# Designing a nanobody against a YokE-like PH domain-containing protein

The target is a YokE-like PH domain-containing protein from Sphingobacteriaceae.

Target sequence, possibly a single domain of the protein: MEEANLKARIKRNMLDILSGKSFRDETSEIIKHLNKSDANAFVGIQREDGIYTIIGAEKIYYMTPLMTKGDMPIGEFLSVLTKNAMTLGKTSTYEFVKISENNTVWVMNAETMNALWNTMLLLDCVSKSC

Starting nanobody, numbered sequentially along the chain: EVQLVESGGGLVQPGGSLRLSCAASGFMFSRSFMSWVRQAPGKGLEWVATIAPDGGLTDYVDSVKGRFTISRDNAKKSLYLQMNSLRAEDTAVYYCAKDNPFLNRYDYRGQGTLVTVSS

Backbone model:
């Protein structure tokens, strides 16, 4: 039986449950705001102080603790996460992921990072016909 | 559903070699980190090695570096562990695991294959 609903498949990655009150979806103000600029954003996390990591169809969008906004293609971010995972090991508590010398992206914790990872893998596979 | 089936274990003398295999199905194997973990008699689960999805990055517990090689064949959905220069302390049940890249948790692993290193 074939699954036809991409949004349902994304929900099965449990980002909403794992990120709790930090979860953001298309009804959230941050995602509505990003989508005014054609970000095509779906889902992500935002901390109480406003920093965020939001997944769109082709890119992630972030606000760092230094209040720097940025974006990055999903495939590039997946590579960054792969390098971080192999470097830091499996017992790290992961709150932030270093993306460059001076920039880190908030991922909340290891459980939530894994949910973000799986969501990005699904979106990346759709665009590349895995 | 995730399925992992290990094979290739057996009895071997110290200094010998074995090659373990793992057949995987039910998930996006080529996009998953994969690991070998082991459990010696009366001990907890010990991480042995991890390989990134494309096979380009690997890591090992210090006690097996230089002796064990993890590899994968994404077309065959198979994971391998080449074990050389085996020692008595390598005796364990070895499990293939679909890896959670950020958590030391192996919720998806097979039934395991027994490796016994003994004179």
């Amino acid at each position: 039986m074939e699954e036809a609903n991409l949004k349902a498949r994304i929900k099965r990655n449990m980002l909403d449950i794992l990120s709790g009150k930090s979860f953001r979806d298309e009804t959230s103000e941050i995602i509505k705001h990003l989508n005014k600029s054609d970000a095509n954003a779906f889902v992500g996390i935002q901390r109480e102080d406003g920093i965020y990591t939001i997944i769109g169809a082709e890119k992630i969008y972030y606000m760092t603790p230094l209040m720097t906004k940025g974006d990055m293609p999903i495939g590039e971010f997946l590579s960054v996460l792969t390098k971080n995972a192999m470097t830091l090991g499996k017992t790290s508590t992961y709150e932030f992921v270093k993306i460059s010398e001076n920039n880190t992206v908030w991922v909340m914790n290891a459980e939530t990072m894994n949910a973000l990872w799986n969501t990005m893998l699904l979106l990346d596979c759709v665009s590349k016909s895995c | 559903e995730v399925q992992l089936v290990e094979s290739g274990g057996g009895l071997v003398q110290p200094g010998g070699s074995l090659r373990l295999s793992c057949a995987a199905s039910g998930f996006m194997f080529s996009r998953s980190f994969m690991s070998w973990v082991r459990q010696a008699p009366g001990k907890g689960l010990e991480w042995v090695a991890t390989i990134a999805p494309d096979g380009g990055l690997t890591d090992y517990v210090d006690s097996v570096k230089g002796r064990f090689t993890i590899s994968r064949d994404n077309a065959k959905k198979s994971l391998y562990l080449q074990m050389n220069s085996l020692r008595a302390e390598d005796t364990a049940v070895y499990y293939c695991a679909k890896d959670n890249p950020f958590l030391n948790r192996y919720d998806y692993r097979g039934q395991g294959t027994l490796v016994t290193v003994s004179s």

Every structure and binding outcome here comes from prediction, and none has been measured.

## Trial 1: F102->K

Problem: The binder's F102, in CDR3, rests against target residues A85, Y94, M113, N114 and W117. What happens when lysine takes its place?

Solution: Predicted affinity falls below that of the starting design, and the model cannot place the variant reliably. A likely reason is that lysine gives up the aromatic ring and brings a charge into largely nonpolar surroundings. F102 stays.

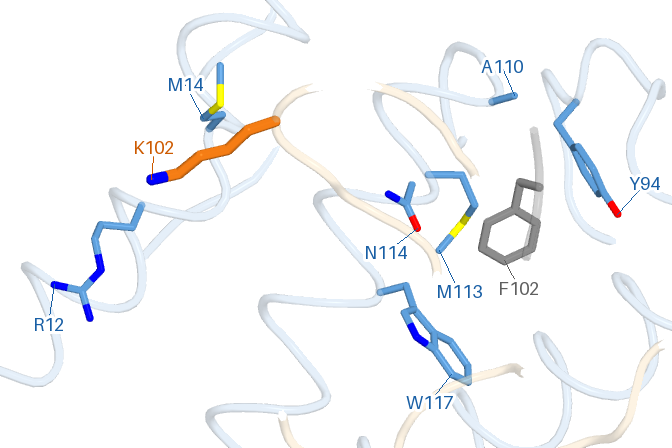
F102->K laid onto the starting design's pose, with the old side chain in gray, the new one in orange and target residues, including Y94, M113 and W117, in blue. Each close-up shows one of several predicted models, with close polar atoms joined by dashes; the discussion ignores those that don't recur across predictions.

## Trial 2: L57->D

Problem: In the binder's CDR2, L57 leans on the target's M86. How does a short, negatively charged aspartate fare there?

Solution: Predicted binding is about the same, so leucine is kept. D57 still touches M86, and the binder's M28 picks up target C130. The position may be exposed enough for a charge to remain in water.

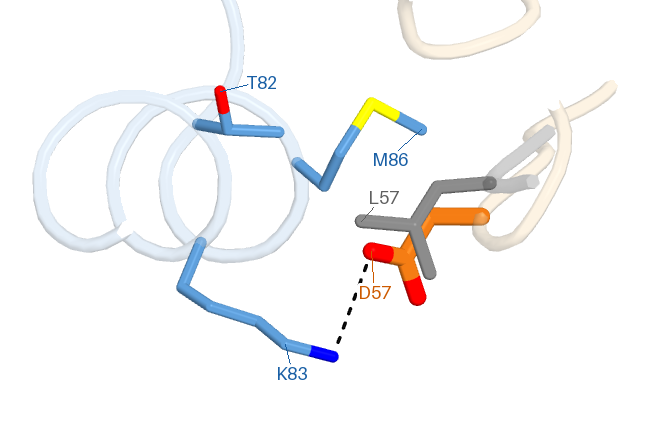
L57->D beside target T82, K83 and M86.

## Trial 3: L57->E

Problem: Glutamate carries the same charge on a longer arm. What does it do in place of the binder's L57, against target M86?

Solution: The variant performs on a par with the starting design in silico and is not carried forward. E57 keeps the M86 contact, which binder A52 now shares. Touching this methionine apparently does not require a fully nonpolar side chain.

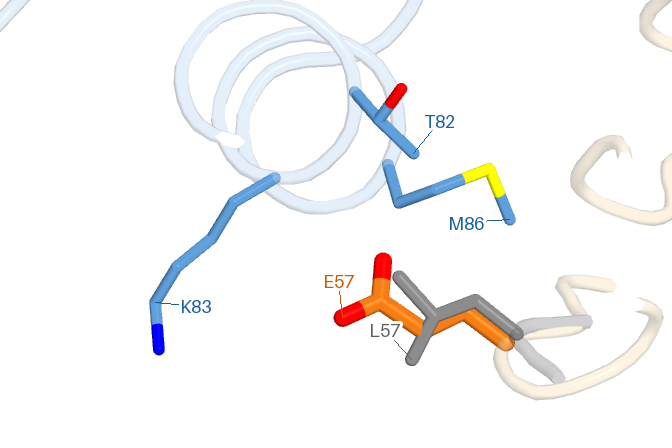
L57->E with target T82, K83 and M86.

## Trial 4: N104->W

Problem: The binder's N104, in CDR3, only grazes target K90. What is the effect of a much larger tryptophan?

Solution: By the model, this variant is less likely to bind, and N104 remains. No dependable complex emerges, so contacts cannot explain the result. The bulky indole might crowd K90 or alter the shape of CDR3.

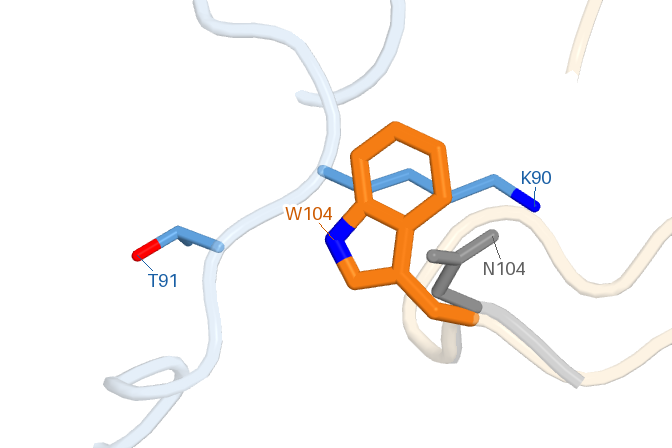
N104->W near target K90 and T91.

## Trial 5: F102->L

Problem: Leucine is nonpolar but has no ring. Can it stand in for the binder's F102 among target A85, Y94, M113, N114 and W117?

Solution: It underperforms phenylalanine in silico, leaving the binder's placement uncertain. Charge therefore cannot be the only issue at this position. The site probably favors the size and flat face of the ring.

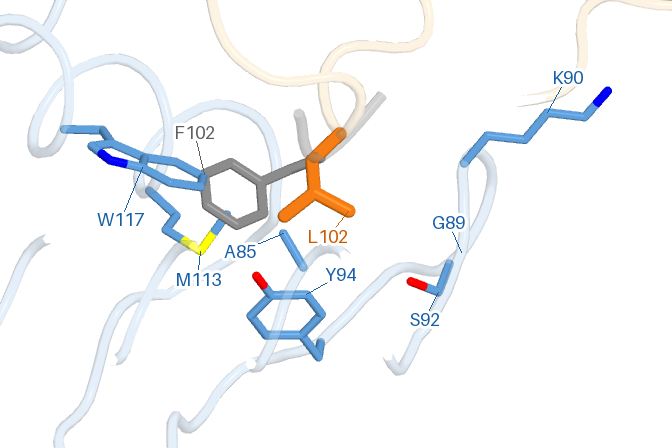
F102->L amid target residues including A85, Y94, M113 and W117.

## Trial 6: F102->S

Problem: Serine is small and can form hydrogen bonds. How does it compare with the binder's F102 in the patch around target Y94, M113 and N114?

Solution: The variant is predicted to bind more weakly, with no trustworthy bound arrangement. Serine presumably leaves most of the ring's space empty, and its hydroxyl offers little to the nonpolar neighbors.

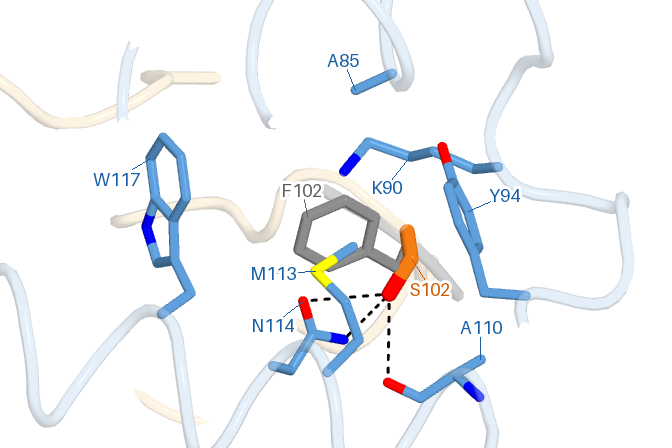
F102->S with target residues including Y94, M113, N114 and W117.

## Trial 7: R31->L

Problem: The binder's R31, in CDR1, lies along target L121, C125 and C130 and forms a salt bridge with D124. Does a purely nonpolar leucine suit this mixed surface?

Solution: Predicted affinity falls, and the model settles on no convincing complex. Leucine cannot pair with D124, which is plausibly the cost. R31 is retained.

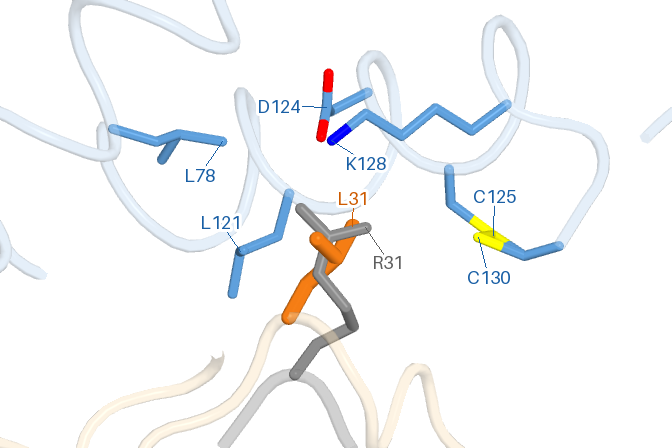
R31->L near target residues including L121, D124, C125 and C130.

## Trial 8: R31->F

Problem: Phenylalanine offers a broader nonpolar surface. What if it replaces the binder's R31 against target L121, D124, C125 and C130?

Solution: This mutation also underperforms in silico, and its docking is too uncertain to interpret. Together, the two replacements suggest that arginine does a double job, with its hydrocarbon stem covering nonpolar surface while its charged tip meets D124.

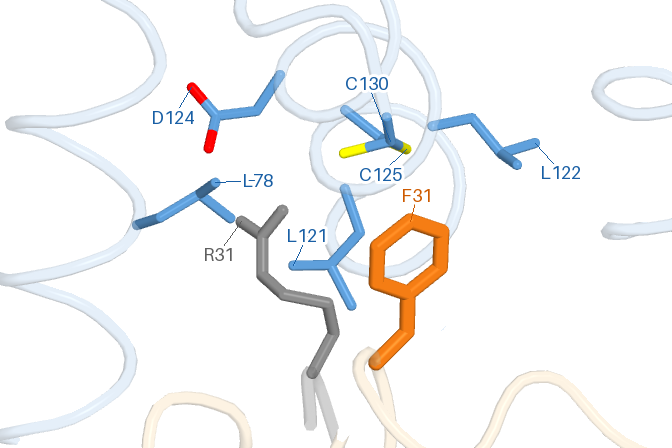
R31->F with target residues including L78, L121, D124 and C125.

## Trial 9: F102->M

Problem: Methionine is long, flexible and nonpolar. How does it handle the contacts that the binder's F102 makes with target A85, Y94, M113, N114 and W117?

Solution: The model rates the variant less likely to bind and gives it no reliable position. Like lysine, leucine and serine, methionine lacks a rigid aromatic ring, which strengthens the inference that shape matters here.

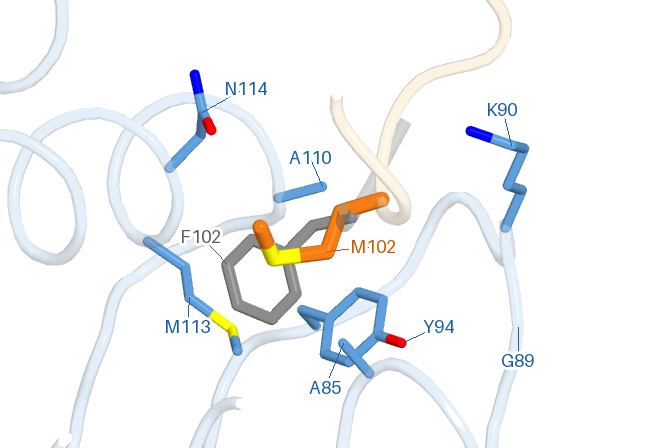
F102->M among target residues including A85, Y94, M113 and N114.

## Trial 10: F33->Y

Problem: The binder's F33, in CDR1, sits against target T82, M86 and W117. What does adding a hydroxyl to make tyrosine do?

Solution: Binding is predicted to be weaker, and the bound geometry is unresolved. The hydroxyl may lack room, or be buried without a hydrogen-bond partner. The starting nanobody remains the best design so far.

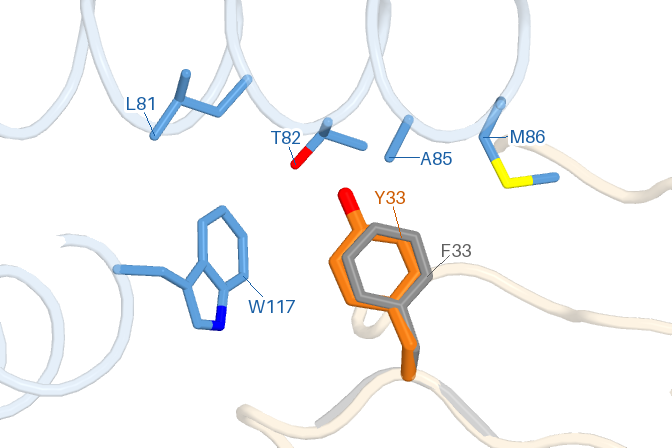
F33->Y laid onto the starting design's pose, with target L81, T82, A85, M86 and W117.

## Trial 11: N100->L

Problem: In CDR3, the binder's N100 touches target N114 and makes a backbone hydrogen bond to K90. What changes with leucine, similar in size but nonpolar?

Solution: Predicted affinity rises sharply, and this becomes the best design so far. L100 keeps both of asparagine's interactions, while its neighbors adjust. Binder P101 and F102 gain backbone hydrogen bonds to target K90, and binder T50 reaches target M86. In exchange, F102 stops packing against target N114 and W117, and binder L103 leaves target A110.

Leucine may be easier to bury than a polar amide, and it may settle CDR3 into a shape that presents more backbone to K90. A side chain can thus matter through the bonds its neighbors make.

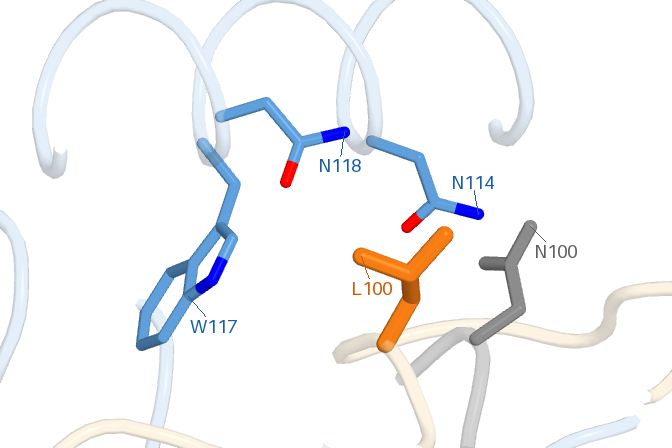
N100->L beside target N114, W117 and N118.

## Trial 12: G55->S

Problem: The binder's G55, in CDR2, has no consistent contact with the target. With L100 in place, does serine here make a difference?

Solution: The variant outperforms the best design so far in silico, so G55->S is carried forward with N100->L. S55 makes no lasting target contact either. Elsewhere, binder P53 gains target W117, while binder M28 loses target L121 and C125. The benefit is probably indirect: serine is less flexible than glycine and may steady the CDR2 turn.

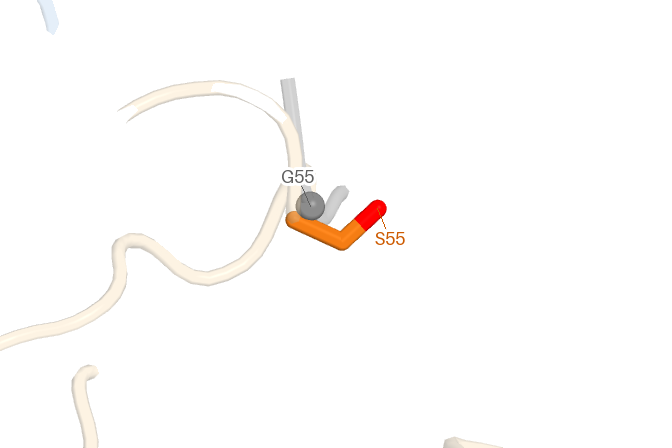
G55->S, with no target residue close enough to be drawn.

## Trial 13: L57->I

Problem: In the design carrying S55 and L100, binder L57 still rests on target M86. How does its isomer, isoleucine, compare?

Solution: Predicted affinity falls steeply, and the model no longer finds a credible complex. L57 stays. Isoleucine branches right next to the backbone, unlike leucine, aspartate and glutamate, and might distort CDR2. The acidic variants were tested in the starting design, however, so the comparison is imperfect.

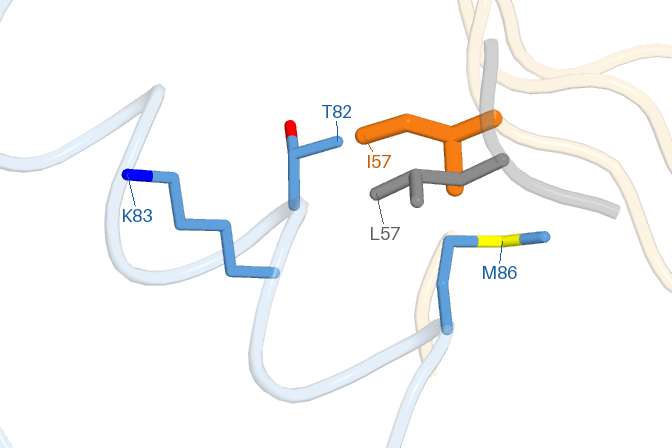
L57->I near target T82, K83 and M86.

## Trial 14: P101->M

Problem: The binder's P101, in CDR3, touches target M113 and W117 and makes a backbone hydrogen bond to K90. What follows from swapping it for methionine?

Solution: The modelled interface deteriorates badly, and proline is kept. M101 retains the K90 bond and the W117 contact but trades M113 for target A85. Binder W47, P53 and L100 lose their packing against target K90, W117 and N114 respectively, although binder M28 and L103 gain contacts. Proline's ring restricts the backbone, so it probably holds the loop in a shape that the surrounding interface relies on.

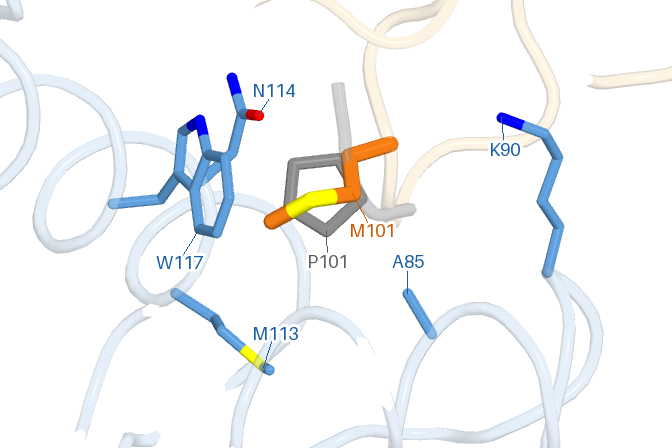
P101->M with target A85, K90, M113, N114 and W117.

## Trial 15: T58->P

Problem: The binder's T58, in CDR2, just brushes target M86. What does a backbone-restricting proline do here?

Solution: Predicted affinity is essentially unchanged, and T58 remains. P58 touches M86 just as lightly. Binder M28 regains target L121 and C125, and binder F33 adds target A85, but binder L57 loses M86. These shifts may simply cancel out.

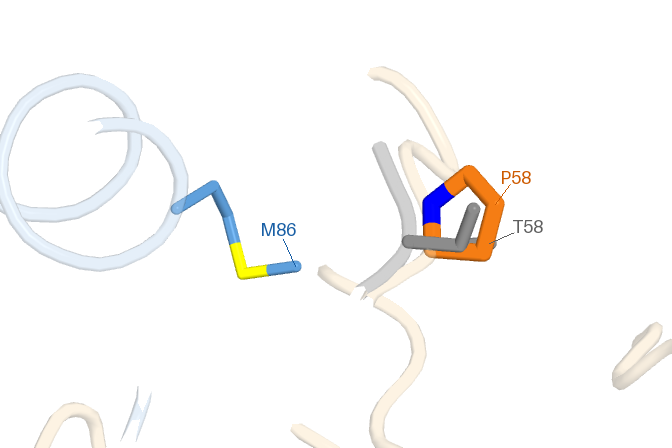
T58->P next to target M86.

## Trial 16: L100->F

Problem: The binder's L100 lies against target N114 and makes a backbone hydrogen bond to K90. How does the site respond to a larger nonpolar residue, phenylalanine?

Solution: The variant is predicted to bind far more weakly, so L100 stays. F100 reaches target A85 and M113 as well as N114, but the binder shifts. Target K90 loses its backbone hydrogen bonds with binder positions 100 and 101 and its salt bridge with binder D99. P101 also leaves target W117, while binder M28 and F102 gain some packing.

The ring seems too large to fit without displacing CDR3. Taken with the asparagine result, this points to a nonpolar side chain of moderate size.

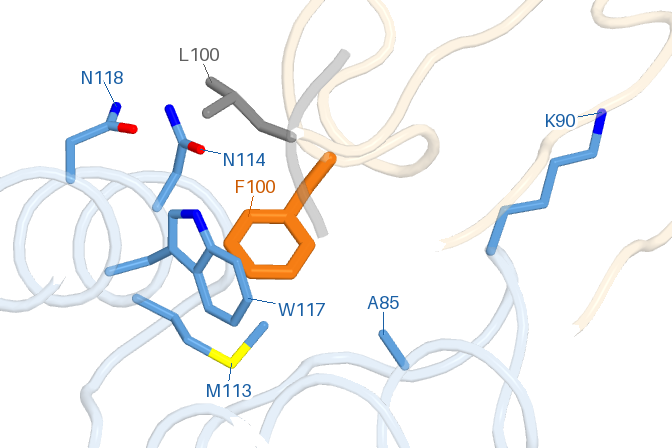
L100->F among target residues including A85, K90, M113 and N114.

## Trial 17: D59->S

Problem: The binder's D59, in CDR2, makes only glancing contact with target M86, G89 and K90. What happens when neutral serine replaces it?

Solution: By the model, the variant is much less likely to bind, and D59 is retained. S59 skims only M86, while binder M28 regains target L121 and C125. Such small contact changes do not explain so large a drop. One possibility is that aspartate attracts the positive K90 without needing a close salt bridge.

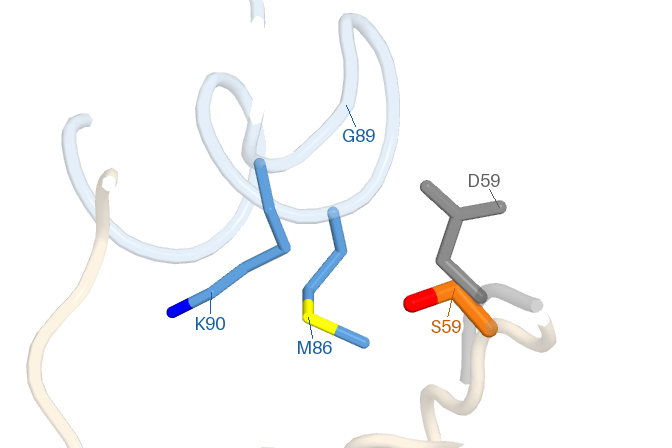
D59->S near target M86, G89 and K90.

## Trial 18: M28->D

Problem: In the best design so far, the binder's M28, in CDR1, rests against target C130. How does aspartate fare in its place?

Solution: It underperforms in silico, and methionine stays. D28 hardly reaches C130. A short, charged side chain is probably a poorer partner for cysteine than a long, nonpolar one.

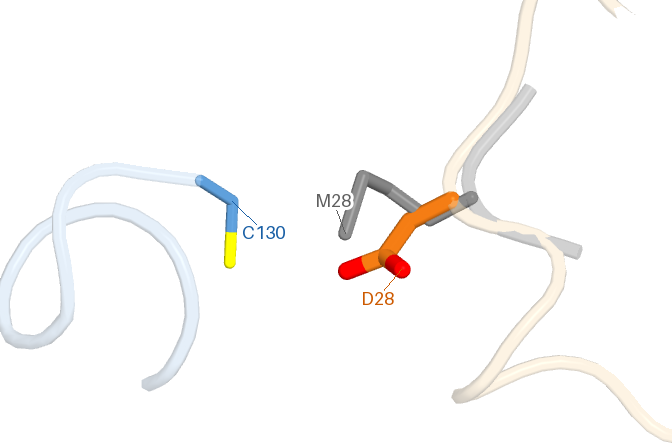
M28->D beside target C130.

## The final design

The best design overall carries G55->S and N100->L. It far outperforms the starting nanobody in silico, although confidence in its modelled interface is only moderate.

Final sequence: EVQLVESGGGLVQPGGSLRLSCAASGFMFSRSFMSWVRQAPGKGLEWVATIAPDSGLTDYVDSVKGRFTISRDNAKKSLYLQMNSLRAEDTAVYYCAKDLPFLNRYDYRGQGTLVTVSS

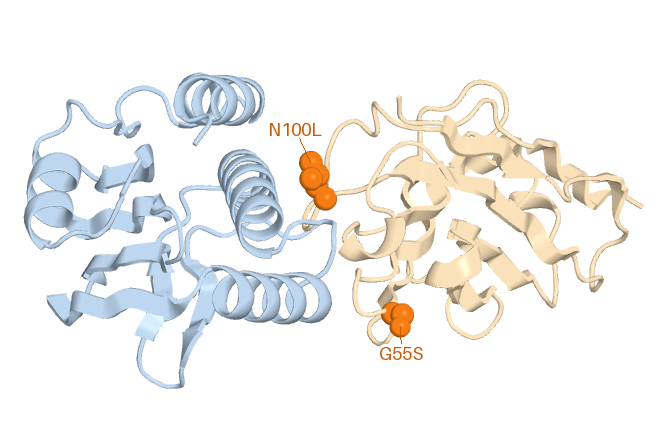
The final complex, with the target in pale blue, the binder in pale orange and the side chains from G55->S and N100->L as orange spheres.

## What this target wants from a binder

The predictions favor a binder organized around target K90. In the final model, this lysine has a salt bridge with binder D99, backbone hydrogen bonds with L100 through L103, and contact with framework residue W47. A mid-sized nonpolar leucine at binder position 100 and proline at 101 appear to support that arrangement, and the nearby aspartate at 59 is worth keeping.

The target's nonpolar surface favors phenylalanine at two binder positions: F102 against A85, Y94, A110 and M113, and F33 against T82, M86 and W117. In CDR1, the model prefers arginine at 31 to pair with target D124, and methionine over aspartate at 28. In CDR2, it prefers serine to glycine at 55, even without direct contact.

The predictions argue against removing the ring at binder position 102, adding a hydroxyl at 33, putting bulky aromatics at 100 or 104, loosening the backbone at 101, or dropping the charges at 31 and 59. Position 57 tolerates acidic side chains in the starting design, but isoleucine is strongly disfavored there in the final one.